A minibinder against a RidA family protein

The surface covered by this binder lies on a RidA family protein from Eubacteriales. It consists mainly of the end of a helix and the turn that follows, where small and nonpolar residues sit between charged ones. The binder, a helical minibinder of 78 residues, lays its first two helices across this patch.

Target sequence: MKTVVTESSKKRNAPYSPGVIHNGILYVSGQLALVPETGCVPEGGIHAHAAQALRNLDEVLCAAGVPRECVLQCRIYTPDVAYWDAINEEYVKYFGEHRPARVVVPSGPLHYGSLVEIEALAAVPGSGDGER

Starting binder sequence: SKLAKVRRETWRVYDQLDSLKERFILMRGVYLFVNQEDAEGRRKAARKFEKLIEEAEKNGELSEKAAREMRKLLKELQ

Predicted structure:
Amino acid sequence: MKTVVTESSKKRNAPYSPGVIHNGILYVSGQLALVPETGCVPEGGIHAHAAQALRNLDEVLCAAGVPRECVLQCRIYTPDVAYWDAINEEYVKYFGEHRPARVVVPSGPLHYGSLVEIEALAAVPGSGDGER
Amino acid sequence: SKLAKVRRETWRVYDQLDSLKERFILMRGVYLFVNQEDAEGRRKAARKFEKLIEEAEKNGELSEKAAREMRKLLKELQ
Repeated sequence: MKTVVTESSKKRNAPYSPGVIHNGILYVSGQLALVPETGCVPEGGIHAHAAQALRNLDEVLCAAGVPRECVLQCRIYTPDVAYWDAINEEYVKYFGEHRPARVVVPSGPLHYGSLVEIEALAAVPGSGDGER
Repeated sequence: SKLAKVRRETWRVYDQLDSLKERFILMRGVYLFVNQEDAEGRRKAARKFEKLIEEAEKNGELSEKAAREMRKLLKELQ
């Protein structure tokens, strides 16, 4: 088992890791729409929040050496299903042709006023050939 | 920060790559630098990334343009 550390997580001293790798799978903790530099959600509503949460997912993927195409599953939490179409728009921009397994869950209010939280699972490349 | 800049450059190069195989090479190479905090560790990671690029070029798995972009990023990682 290996924990993932990010620049953002070093600052926070939280009781969880941004990601954990075990048996070739990366488990990504829920990413809120927090801007790393400010600790606050961005202006611009749901589109800005979804884009930022996906950018925060990028931080964990990069720290783990995992391409976006290796994301297997996303769980997306939002306080209002009316945000569905906006979340989809940003999701499609982010993943392009890649189609992870997915659920979108109506939640209660998310921490810090975030309109979206994204957790993910990804396959870690490098088992077998080309691993080094 | 410099780490944030390197991360943005990684994903910029990523978006320019034509194949999943090239994207795997990129992300594997960048990963070699994770938690390398001294010059010797970074030099060792750089040699490994250069070898990944060279092998991929030899095997026809990496375009000339992609190799140039990865070598530019490798310099920034050092």

All structures and binding outcomes described here are predicted by computation, and none is measured. Every mutation is made in the binder, and each mutant is compared with the template, the best design so far.

The first mutant changes tyrosine 14 to histidine, leucine 32 to glutamate and valine 34 to leucine. The tyrosine, in helix 1, rests against target Pro67 and Arg68 and hydrogen bonds to Glu69 and the Arg68 backbone. In helix 2, the valine touches target Ala63, while the leucine has no regular partner. The combination is predicted to be harmful, and the template stays. No reliable binding pose emerges, perhaps because histidine cannot reach the tyrosine's partners, although any of the mutations could contribute.

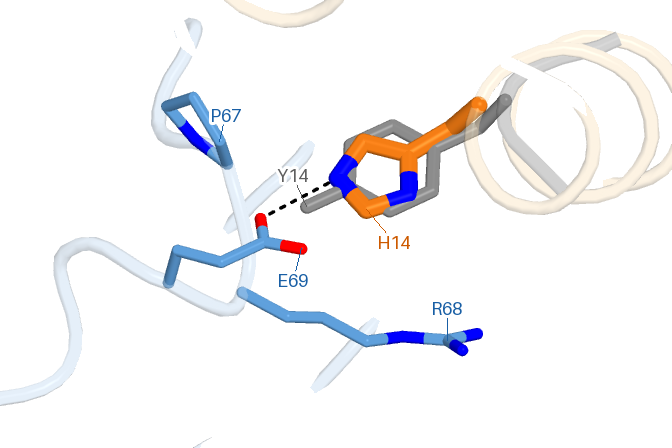
Tyrosine 14 to histidine, with the old side chain gray, the new one orange, and target Pro67, Arg68 and Glu69 blue. Throughout, dashed lines are the polar contacts of just the one model drawn; the discussion ignores those that don't recur across predictions.

The next mutant combines arginine 23 to lysine, tyrosine 31 to alanine and alanine 39 to glutamate. In helix 2, the arginine forms a salt bridge with target Glu69, and the tyrosine covers target Ala63, Ala64 and Gly65 while hydrogen bonding to Lys2. Position 39, in helix 3, makes no lasting contact. The set is predicted to be helpful and becomes the template. Lysine keeps the salt bridge and packs against Glu69, the new alanine only grazes the target, and the glutamate stays unengaged. Less bulk at position 31 may let helix 2 settle better, but the credit cannot be divided.

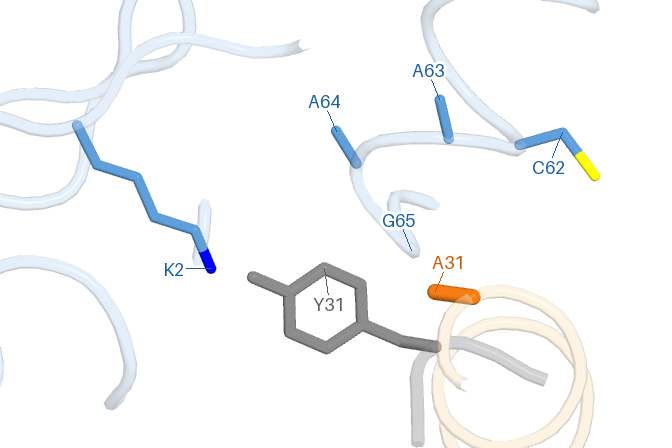
Tyrosine 31 to alanine, beside target Lys2 and Cys62 through Gly65.

Arginine 7 to histidine, methionine 27 to isoleucine and asparagine 35 to tryptophan come together. On the target, the arginine touches Glu59, the methionine spans Cys62, Gly65, Val66 and Pro67, and the asparagine contacts Val5 and hydrogen bonds to Lys10. The predicted effect is severely harmful. The binder can no longer be placed with confidence, and with several contact sites altered, the cause is unresolved.

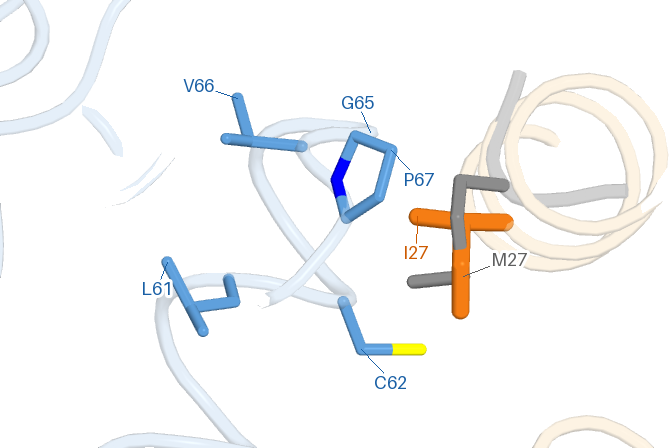
Methionine 27 to isoleucine, near target Leu61, Cys62 and Gly65 through Pro67.

Another mutant takes tyrosine 14 to histidine, aspartate 15 to methionine and alanine 31 to arginine. The tyrosine lies on target Pro67 and hydrogen bonds to the backbone of Arg68 and Glu69. The aspartate brushes target Arg68, and the alanine skims Cys62 through Gly65. Together the mutations are predicted to be very harmful. No dependable pose remains, plausibly because of lost hydrogen bonds, crowding by the arginine, or both.

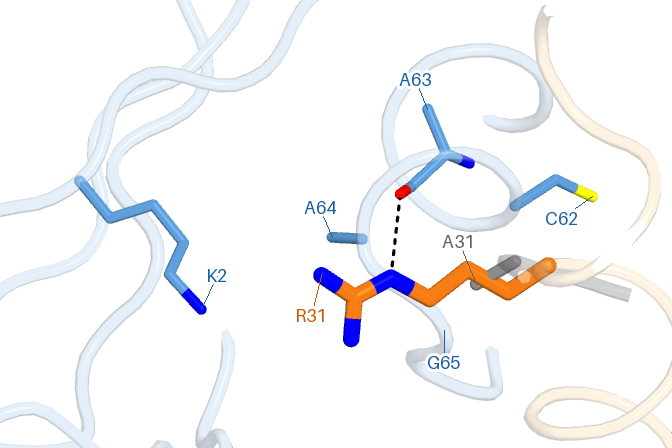
Alanine 31 to arginine, facing target Lys2 and Cys62 through Gly65.

Serine 1 to tyrosine is then joined by tyrosine 14 to phenylalanine and alanine 31 to valine. The terminal serine has no stable partner in this template, and the other two residues sit as just described. This mutant is predicted to be strongly harmful and has no well-defined pose. Phenylalanine lacks the hydrogen-bonding hydroxyl and valine adds bulk, but neither change is isolated here.

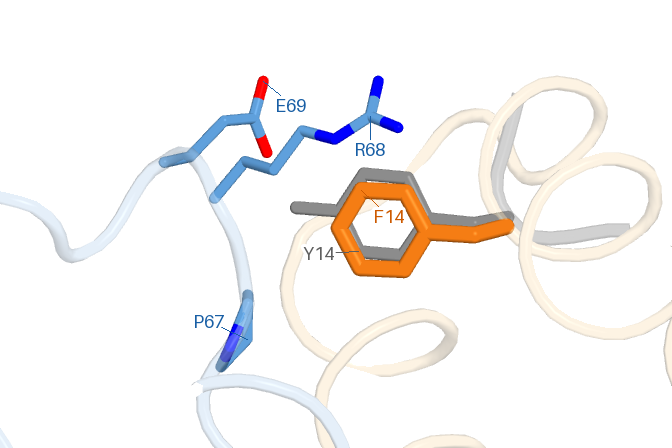
Tyrosine 14 to phenylalanine, laid onto the template's pose beside target Pro67, Arg68 and Glu69.

Phenylalanine 24 to isoleucine replaces a helix 2 ring that contacts target Pro67, Cys70 and Pro125. The mutation is predicted to be helpful and is carried forward. Isoleucine retains only Pro125, so added contact does not explain the gain. A smaller side chain may simply fit more comfortably.

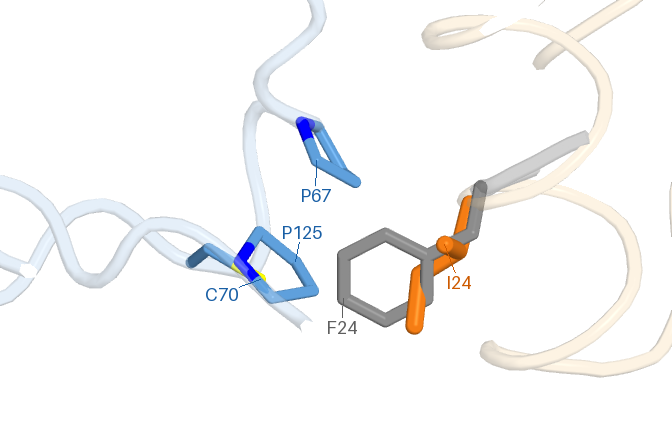
Phenylalanine 24 to isoleucine, with target Pro67, Cys70 and Pro125.

Leucine 73 to phenylalanine alters a helix 4 residue with no sustained target contact. Predicted to be helpful, it joins the template. The phenylalanine also stays off the target, but binder Val30 gains contact with target Cys62, and binder Asn35 bonds to the backbone of target Ala63 as binder Val34 leaves that residue. Repacking within the binder may adjust how helix 2 is presented.

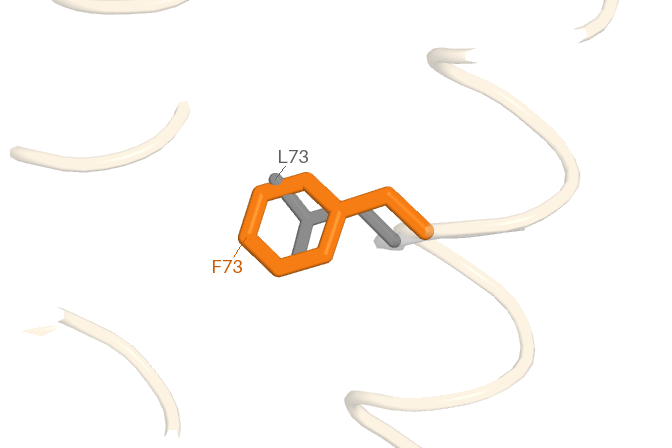
Leucine 73 to phenylalanine, with no target residue near enough to draw.

Lysine 23 to glutamate reverses the charge of the residue that forms a salt bridge with target Glu69. The change is predicted to be highly harmful, and no convincing pose survives. The likely reason is that attraction gives way to repulsion between carboxylates.

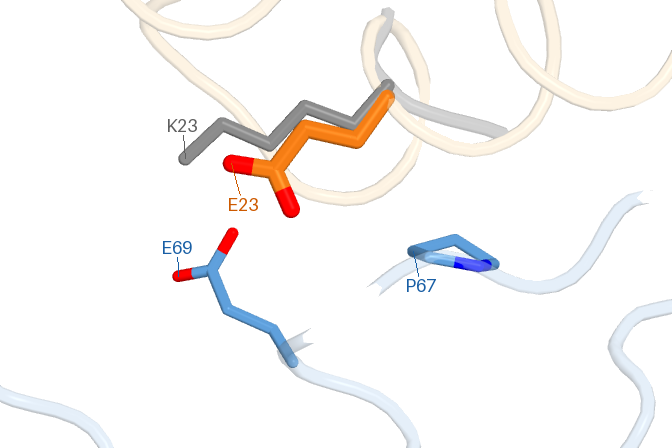
Lysine 23 to glutamate, laid onto the template's pose near target Pro67 and Glu69.

Arginine 7 to glutamine changes a helix 1 residue that now forms salt bridges with target Glu7 and Glu59 and lies against Glu59 and Cys62. It is predicted to be harmful. Glutamine still touches Glu59, and contacts shift around binder Val34 and Asn35, but the salt bridges are gone. This acidic corner appears to prefer a positive charge over a merely polar group.

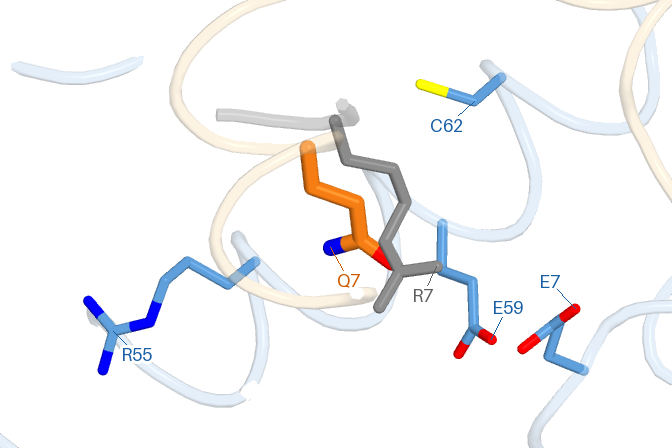
Arginine 7 to glutamine, among target Glu7, Arg55, Glu59 and Cys62.

Tyrosine 14 to glutamate replaces the residue that covers target Pro67 and hydrogen bonds to Arg68 and Glu69. The prediction is that this is very harmful. The glutamate forms a salt bridge with target Arg68 but sits near the like charge of Glu69. Elsewhere in helix 1, binder Arg7 trades target Glu59 for Asp58, and binder Trp11 loses target Leu61. The new ion pairs probably cannot repay the repulsion and the lost ring and backbone bonds.

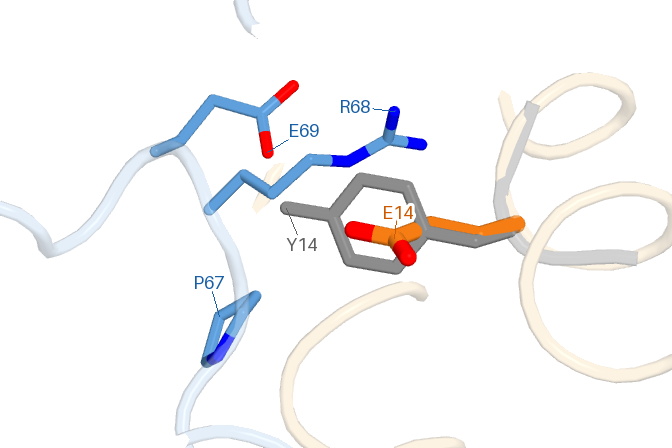
Tyrosine 14 to glutamate, against target Pro67, Arg68 and Glu69.

Serine 1 to alanine removes a hydroxyl that, in the current template, hydrogen bonds to target Glu7. A harmful effect is predicted. Alanine scarcely reaches the glutamate, and contacts along helix 2 rearrange, suggesting that even a terminal hydrogen bond helps to position the binder.

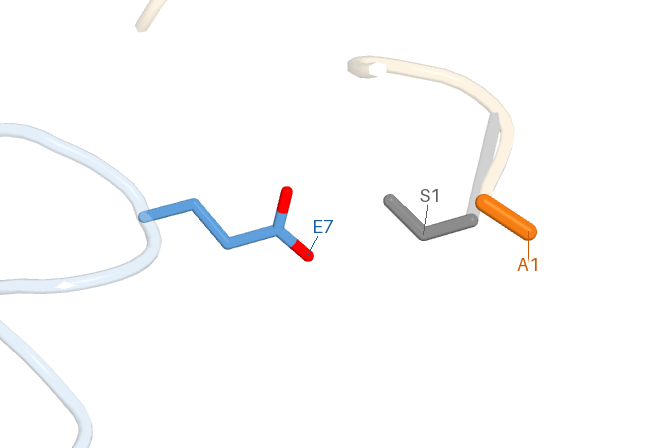
Serine 1 to alanine, next to target Glu7.

Methionine 70 to leucine falls in helix 4, at a position without a regular target partner. It is predicted to be helpful and enters the template. Leucine has no such partner either, so contacts leave the gain unexplained, though a steadier binder fold is one possibility.

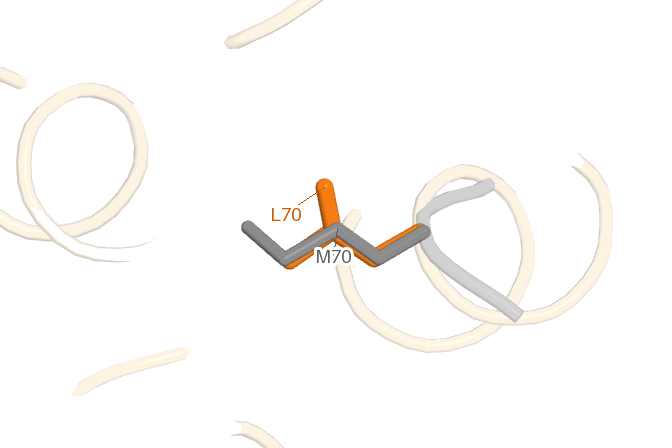
Methionine 70 to leucine, with no target residue close enough to show.

Arginine 7 to glutamate is combined with lysine 23 to arginine and glutamate 39 to alanine. The old arginine pairs with target Glu7 and Glu59, the lysine pairs with target Glu69, and position 39 is off the interface. The result is predicted to be severely harmful. Position 23 keeps its salt bridge, while the new glutamate touches target Glu59 and Cys62 and bonds to the Glu59 backbone. Charge reversal beside acidic residues is a plausible cause, though the two reversions may share the blame.

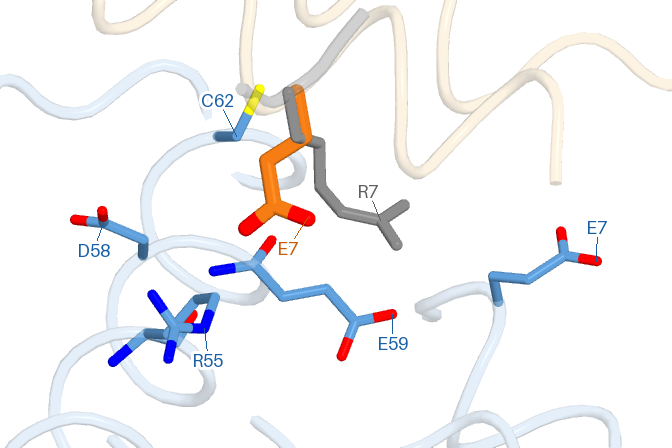
Arginine 7 to glutamate, with target Glu7, Arg55, Asp58, Glu59 and Cys62.

Methionine 27 to glutamine exchanges the side chain lying across target Cys62, Gly65, Val66 and Pro67 for one of similar length. It is predicted to be strongly harmful, leaving no trustworthy pose. An amide is costly to withdraw from water, and this largely nonpolar patch probably offers little in return.

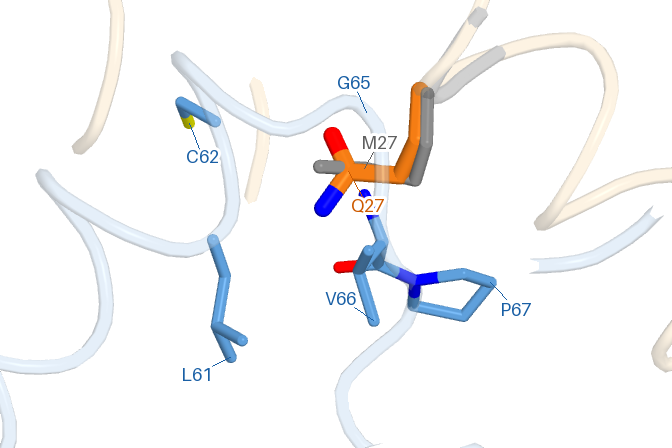
Methionine 27 to glutamine, laid onto the template's pose by target Leu61, Cys62 and Gly65 through Pro67.

Leucine 3 to glutamine affects the start of helix 1, where the leucine leans on target Glu7. This mutation is predicted to be harmful. Glutamine keeps that contact, so the local picture explains little. Farther away, binder Asn35 moves from target Ala63 to Val5 and Lys10, which may reflect a change in seating.

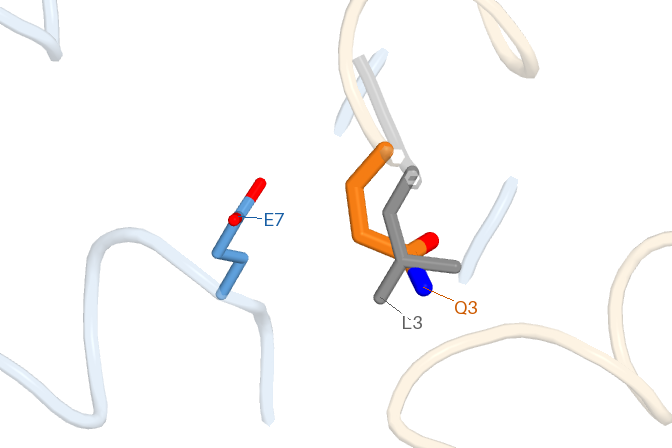
Leucine 3 to glutamine, beside target Glu7.

Alanine 31 to valine, now alone, enlarges the residue that skims target Cys62 through Gly65. The predicted outcome is very harmful, even though valine packs against Ala64 and Gly65. Its branched side chain may prop helix 2 away from the target, so a new contact need not be a favorable one.

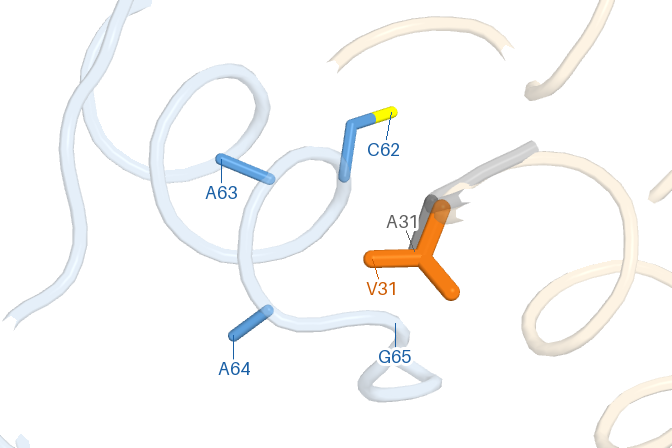
Alanine 31 to valine, over target Cys62 through Gly65.

A further mutant carries arginine 7 to isoleucine, lysine 23 to arginine and alanine 31 to tyrosine. On the target, the old residues respectively pair with Glu7 and Glu59, pair with Glu69, and graze the helix end. The combination is predicted to be highly harmful. Isoleucine touches target Glu59 and Cys62 without salt bridges, arginine holds Glu69, and tyrosine regains its starting contacts. Lost charge and restored bulk may both contribute.

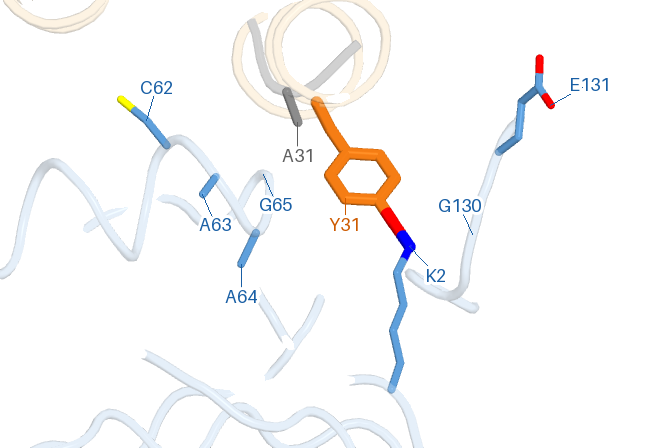
Alanine 31 to tyrosine, with target Lys2, Cys62 through Gly65, Gly130 and Glu131.

The best design overall carries arginine 23 to lysine, phenylalanine 24 to isoleucine, tyrosine 31 to alanine, alanine 39 to glutamate, methionine 70 to leucine and leucine 73 to phenylalanine. It is predicted to be far better than the start, with a confidently modelled interface.

Final binder sequence: SKLAKVRRETWRVYDQLDSLKEKIILMRGVALFVNQEDEEGRRKAARKFEKLIEEAEKNGELSEKAARELRKFLKELQ

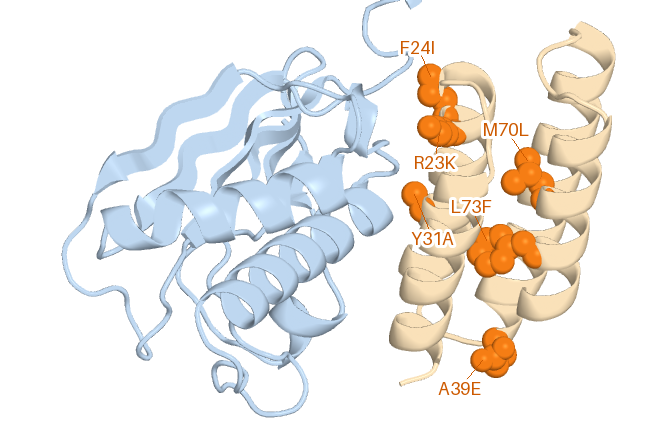
The whole final complex, with the target pale blue, the binder pale orange and side chains that differ from the start as orange spheres.

Against this target, the predictions favor a nonpolar center flanked by positive charges. Binder Met27 covers the turn from target Cys62 to Pro67, and binder Tyr14 supplies a ring for Pro67 and a hydroxyl for the adjacent backbone. Binder Trp11 also packs broadly, though it is never varied. Arginine at binder position 7 meets target Glu7 and Glu59, and lysine at position 23 meets target Glu69. The binder is further favored by serine at 1, leucine at 3, isoleucine at 24 and a small residue at 31, and by Leu70 and Phe73 away from the interface. The predictions argue against acidic side chains facing the target's glutamates, a polar replacement at position 27, and added bulk where position 31 passes the end of the target helix.